Target, the HigA family addiction module antidote protein from Candidatus Brocadiales: MTRQPTHPGEILKEDVFPALKLKPSKAAEALQISRQYMSDILNCHKPLTPFLCLKVGKLAGNGPELWMNMQSKYNLWEAQQNRENQKILAGVPTLKDLESTLKG

Starting nanobody, numbered sequentially along the chain: QVQLQESGGGLVQAGGSLRLSCAASGTISSINGMGWYRQAPGKERELVAGIFKSGNTYYADSVKSRFTISRDNAKNTVYLQMNSLKPEDTAVYYCAAGRIGFFSPDYWGQGTQVTVSS

Backbone model:
Amino acid sequence: MTRQPTHPGEILKEDVFPALKLKPSKAAEALQISRQYMSDILNCHKPLTPFLCLKVGKLAGNGPELWMNMQSKYNLWEAQQNRENQKILAGVPTLKDLESTLKG
Amino acid sequence: QVQLQESGGGLVQAGGSLRLSCAASGTISSINGMGWYRQAPGKERELVAGIFKSGNTYYADSVKSRFTISRDNAKNTVYLQMNSLKPEDTAVYYCAAGRIGFFSPDYWGQGTQVTVSS
């Protein structure tokens, strides 16, 4: 069974910031990002960049890797759900396919 | 102060299943999530799975489809159902809990050994 991965913004919105009693405007200030970008993260509309993962990891005390891993899983899942990507991917050969073509 | 008590470890054949339990006691209102870490000999302790008070869950890639975490709020207990076990899952499994959840734990259990034979 393949679960839709959780966007890290959802964890920040529902779990981490509330536990720290940190309102989104204060979180944006602490993370040195715009309020609009913070809103986009918390509503899962934009990805955490690597640098934001470093800042969030420092704030939450758990380092950047878990945040990066969550975001990467979400990004991969999102790419896999895209219909245009699916059509293009169907045309990408396996190594075995490519070896057959080179012989032929 | 929060105390965490693990149970359910043991020896199992590859492909088998185990269910770990962790009961929390003490000032449990201060914690926002519980989870499981594991440490194999010679390796660093790694996060395996966790569940927040909200119900949001996390799984490491290595265990995603094989392990399931669940919570019984009435008993303040979390469970890790481990299916399709592999020798690579052999480790001491530690329950963890924290004020901001299991990503930055404040409290640890004593650990329970899980051994998966081939």

All structures and effects on binding were computed from predicted models of the interface rather than measured.

## Variant 1: Phe52Leu

Phe52Leu was annotated as strongly reducing predicted affinity relative to the starting design, which remained the baseline. In the binder's CDR2, Phe52 had rested against target Ile11 and Asp15. With leucine, no reliable complex was modelled, suggesting that a smaller hydrophobic group could not replace the flat ring.

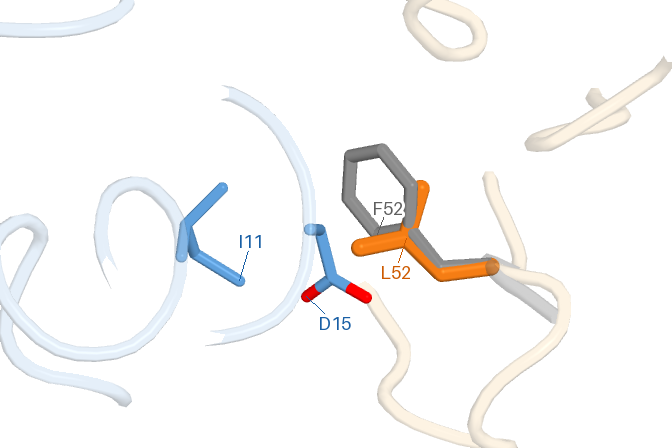
Phe52Leu is overlaid on the baseline pose, with the old side chain gray, the new one orange, and target Ile11 and Asp15 blue. Only one of the repeated predictions is pictured each time, with dashes for its possible hydrogen bonds; the description keeps to bonds found in a majority of the models.

## Variant 2: Ile100Gly

Ile100Gly in CDR3 was predicted to give a far poorer binder than the baseline. Ile100 had contacted a nonpolar patch formed by target Ala19, Leu20 and Ala60. Glycine has no side chain to cover that patch and also loosens the backbone, either of which could explain why the binder's placement became uncertain.

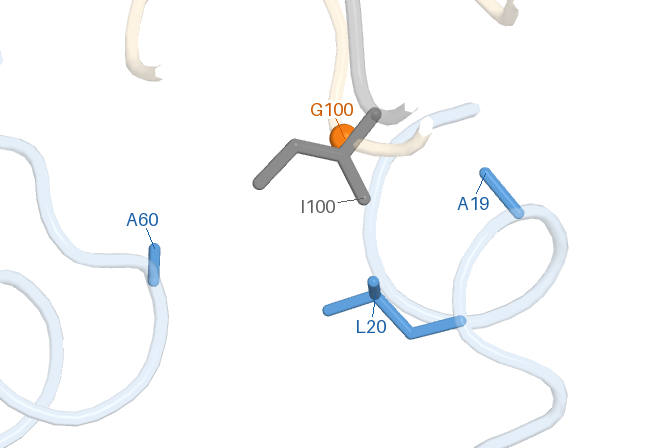
Ile100Gly is shown with target Ala19, Leu20 and Ala60.

## Variant 3: Tyr59Asn

The Tyr59Asn variant's modelled grip on the target was looser than before. Tyr59 in CDR2 had lain against target Arg3 and formed a backbone hydrogen bond to target Lys73. The variant could not be positioned reliably. Because asparagine retains the same backbone groups, loss of the ring's packing was the likelier cause.

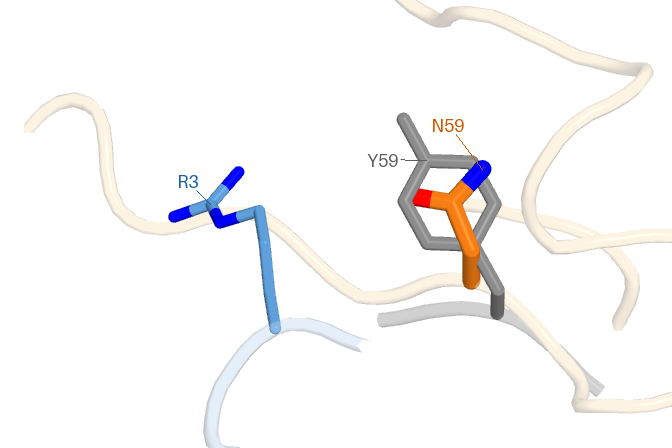
Tyr59Asn is shown beside target Arg3.

## Variant 4: Phe52Ser

The computed annotation for Phe52Ser was strongly affinity-reducing. No dependable binding mode emerged, probably because the small, polar serine could not supply the broad surface that phenylalanine had presented to target Ile11 and Asp15.

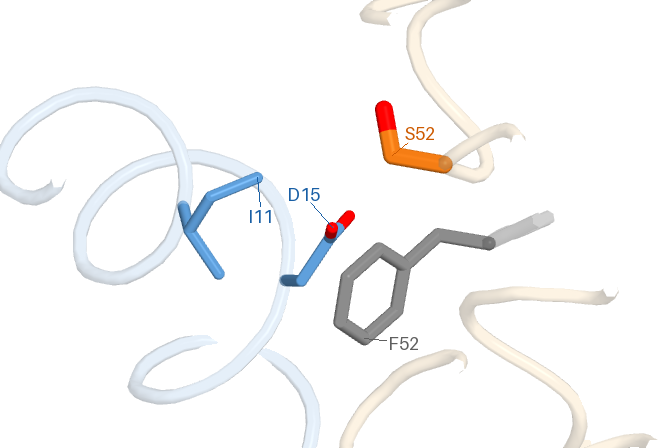
Phe52Ser is shown with target Ile11 and Asp15.

## Variant 5: Ser104Arg

Ser104Arg in CDR3 gave a better predicted binder and became the baseline. Serine had hydrogen-bonded to the backbone of target Ala60, Gly61 and Asn62, where a helix gives way to a loop, whereas arginine only lay against Gly61. This exchange of contacts did not explain the gain.

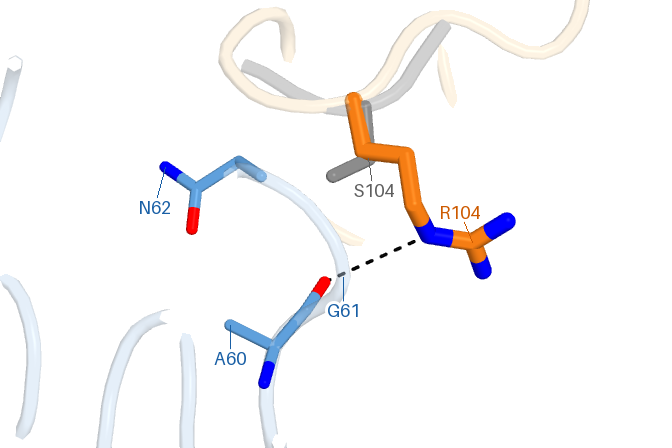
Ser104Arg is shown with target Ala60, Gly61 and Asn62.

## Variant 6: Tyr58His

With Tyr58His, the predicted grip was far looser than that of the new baseline. Tyr58 in CDR2 had covered Leu66 and Met70 on a target helix, and the variant lacked a trustworthy docking arrangement. The smaller, more polar imidazole was presumably a poor partner for these hydrophobic side chains.

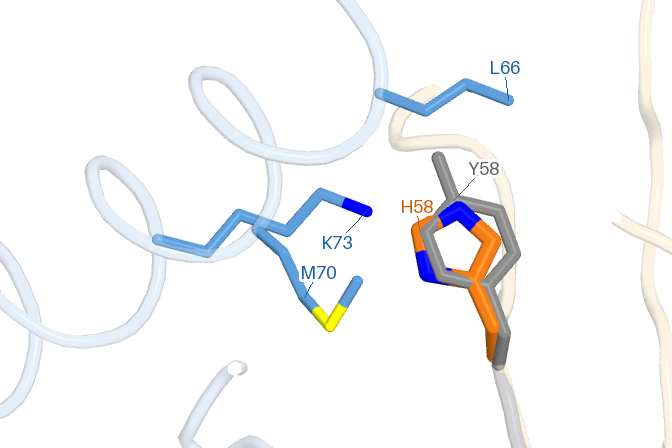
Tyr58His is shown with target Leu66, Met70 and Lys73.

## Variant 7: Phe52Arg

Phe52Arg was classed as sharply lowering predicted affinity. Arginine could in principle have paired with target Asp15, but no credible complex was obtained. As with leucine and serine, the result pointed to a need for aromatic packing against target Ile11 and Asp15.

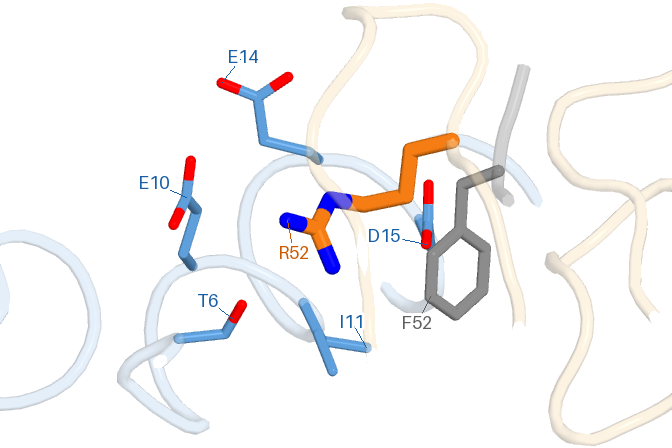
Phe52Arg is shown with target Thr6, Glu10, Ile11, Glu14 and Asp15.

## Variant 8: Ile100Tyr

The binder carrying Ile100Tyr was expected to be far poorer than the baseline. Isoleucine's fit against target Ala19, Leu20 and Ala60 gave way to an ill-defined interface. Taken with the glycine variant, this suggested that the patch suited a medium-sized aliphatic group better than a bulky ring or no side chain.

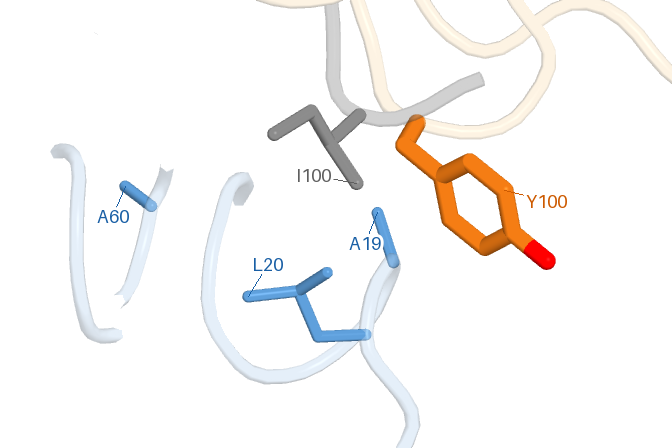
Ile100Tyr is shown with target Ala19, Leu20 and Ala60.

## Variant 9: Phe52Leu

Phe52Leu, now combined with the baseline's Arg104, again left the modelled grip much looser. Without the ring against target Ile11 and Asp15, the binder had no reliable orientation, so the CDR3 substitution did not appear to compensate for this loss in CDR2.

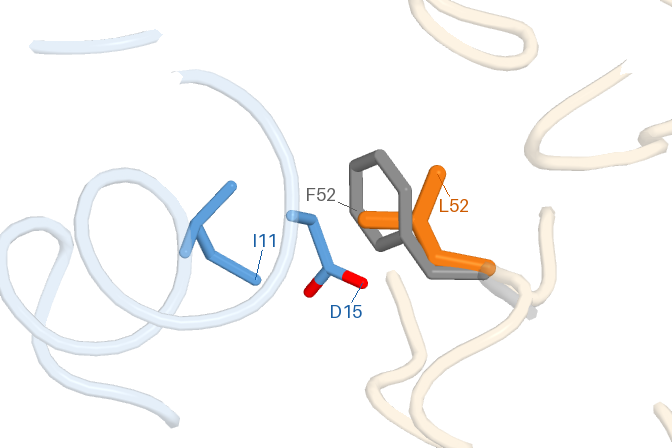
Phe52Leu is shown with target Ile11 and Asp15.

## Variant 10: Arg104Glu

Arg104Glu was annotated as reducing computed affinity. Glutamate lay against target Gly61 just as arginine had, so the contacts did not distinguish them. One possibility was that negative charge was less compatible with the backbone carbonyls at the nearby helix end.

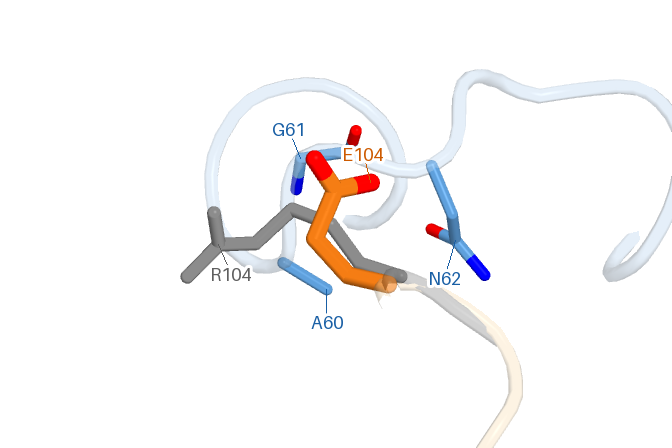
Arg104Glu is shown with target Ala60, Gly61 and Asn62.

## Variant 11: Arg99Met

Arg99Met in CDR3 was predicted to make a poorer binder than the baseline. Both side chains only grazed target Ala19, leaving the decline unexplained by direct contacts. An indirect effect on loop shape or charge was possible.

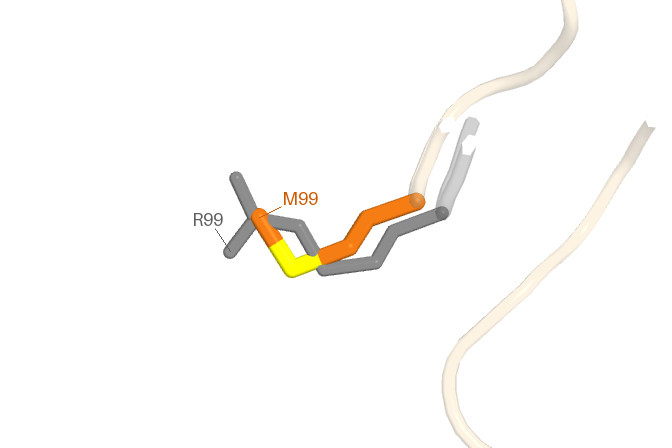
Arg99Met is shown with no target residue near enough to be drawn.

## Variant 12: Asn56His

The Asn56His variant's predicted grip was tighter than before, and the substitution joined Arg104 in the baseline. Asn56 in CDR2 had touched target Ile11 and hydrogen-bonded to Asp15. Histidine kept both interactions, added a hydrogen bond to target Glu10, and packed against Glu10 and Glu14. Its compact ring, able to both pack and donate hydrogen bonds, plausibly suited this acidic helix face.

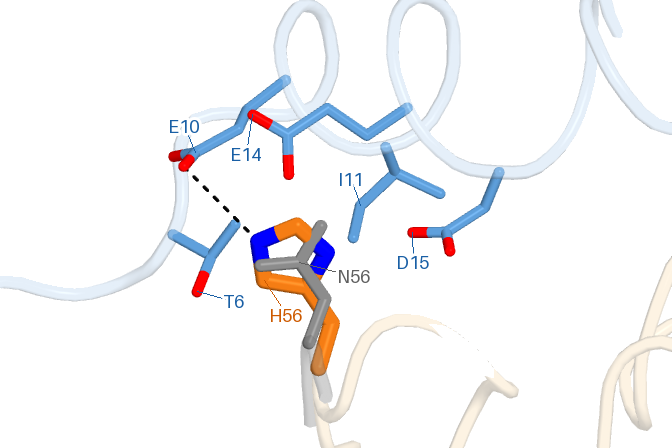
Asn56His is shown with target Thr6, Glu10, Ile11, Glu14 and Asp15.

## Variant 13: Ser54Asp

The prediction for Ser54Asp was strongly affinity-reducing. Ser54 in CDR2 had hydrogen-bonded to target Asp15. The variant docked differently, with Asp54 making a backbone hydrogen bond to target Lys73 instead. Repulsion between the new carboxylate and Asp15 probably disfavored the original arrangement.

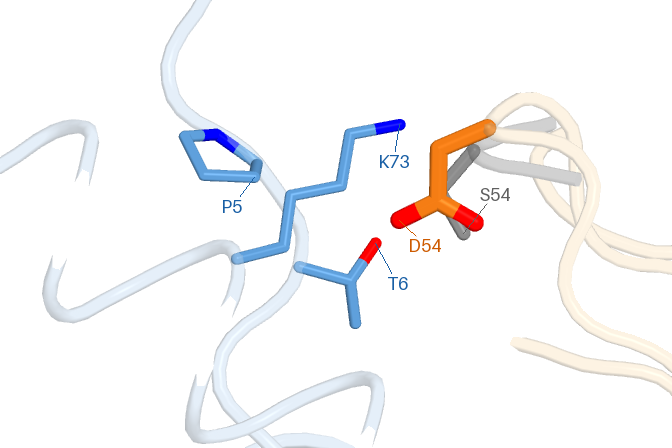
Ser54Asp is shown with the old binder overlaid on the new pose, near target Pro5, Thr6 and Lys73.

## Variant 14: Ile100Tyr

Ile100Tyr, repeated with His56 present, again gave a far poorer predicted binder than the baseline. The complex could not be modelled with confidence, consistent with tyrosine fitting poorly where isoleucine had met target Ala19, Leu20 and Ala60.

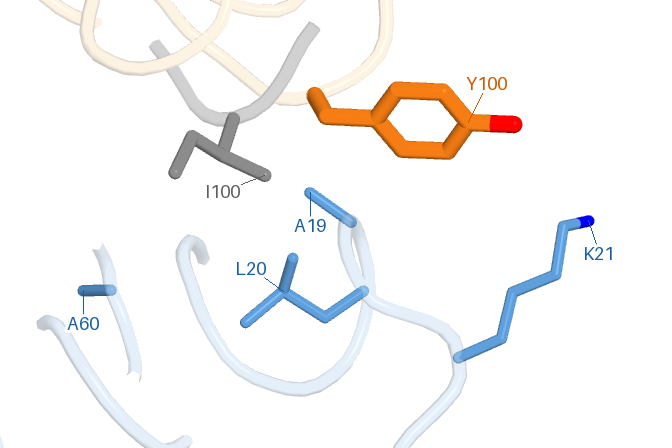
Ile100Tyr is shown with target Ala19, Leu20, Lys21 and Ala60.

## Variant 15: His56Tyr

The His56Tyr variant's computed hold on the target was far looser than before. Histidine had engaged target Glu10, Ile11, Glu14 and Asp15, whereas tyrosine yielded no convincing bound structure. Aromaticity alone thus seemed insufficient, and the longer side chain may have crowded a site that accommodated asparagine and histidine.

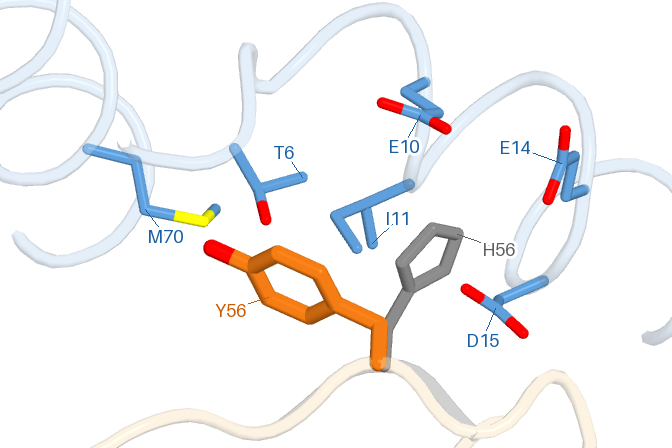
His56Tyr is overlaid on the baseline pose, with target Thr6, Glu10, Ile11, Glu14, Asp15 and Met70.

## Variant 16: Gly101Phe

Gly101Phe in CDR3 was annotated as enhancing predicted affinity and was retained. Glycine had made no persistent contact, whereas phenylalanine reached target Val16, Ala60, Asn62 and Trp67, probably filling a vacant, largely hydrophobic space. Elsewhere, binder Lys53 and Ser54 gained backbone hydrogen bonds to target Asp15, while binder Asn32 lost its contact with target Ala19. His56 gained packing against target Thr6 but lost its packing against Glu14 and its hydrogen bond to Asp15.

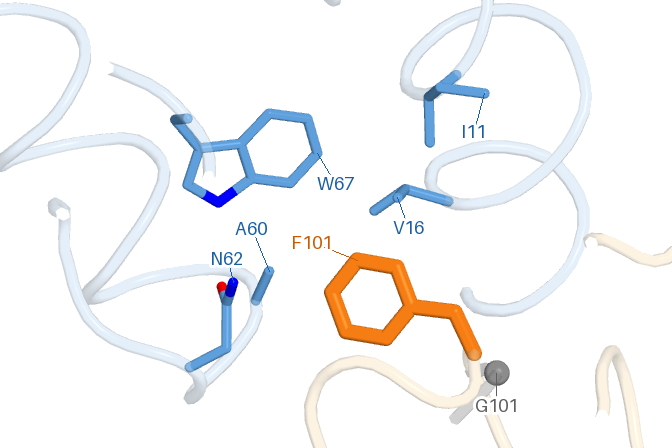
Gly101Phe is shown with target Ile11, Val16, Ala60, Asn62 and Trp67.

## Final design and target preferences

The best design, Asn56His + Gly101Phe + Ser104Arg, had a confidently modelled interface and was predicted to bind far better than the starting nanobody.

Final sequence: QVQLQESGGGLVQAGGSLRLSCAASGTISSINGMGWYRQAPGKERELVAGIFKSGHTYYADSVKSRFTISRDNAKNTVYLQMNSLKPEDTAVYYCAAGRIFFFRPDYWGQGTQVTVSS

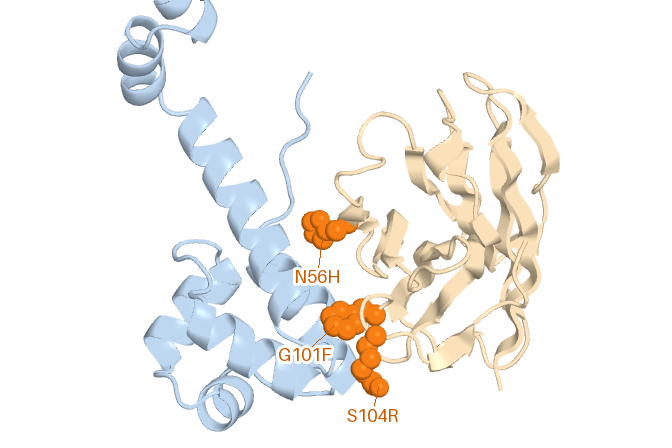
The final complex is shown with the target pale blue, the binder pale orange, and the substituted side chains as orange spheres.

Along the target's acidic helix, the predictions favored three CDR2 features: aromatic Phe52 against Ile11 and Asp15, small neutral Ser54 hydrogen-bonded to Asp15, and compact polar His56, which in the final model hydrogen-bonded to Thr6, Glu10 and Glu14. On the more hydrophobic surface, they favored aliphatic Ile100 against target Val16, Ala19 and Leu20, and the large rings of Phe101 beside target Trp67 and Tyr58 over target Leu66 and Met70.

Binder Tyr59, Arg99 and Arg104 were also preferred to the alternatives tried, for less certain reasons. Binder Leu47 and Phe103 contacted target Leu66, and Asp61 formed a salt bridge with target Lys73, but these positions were not varied.

The predictions most strongly disfavored losing the ring at binder position 52, placing aspartate at 54, tyrosine at 56 or histidine at 58, and either removing the side chain at 100 or enlarging it to tyrosine.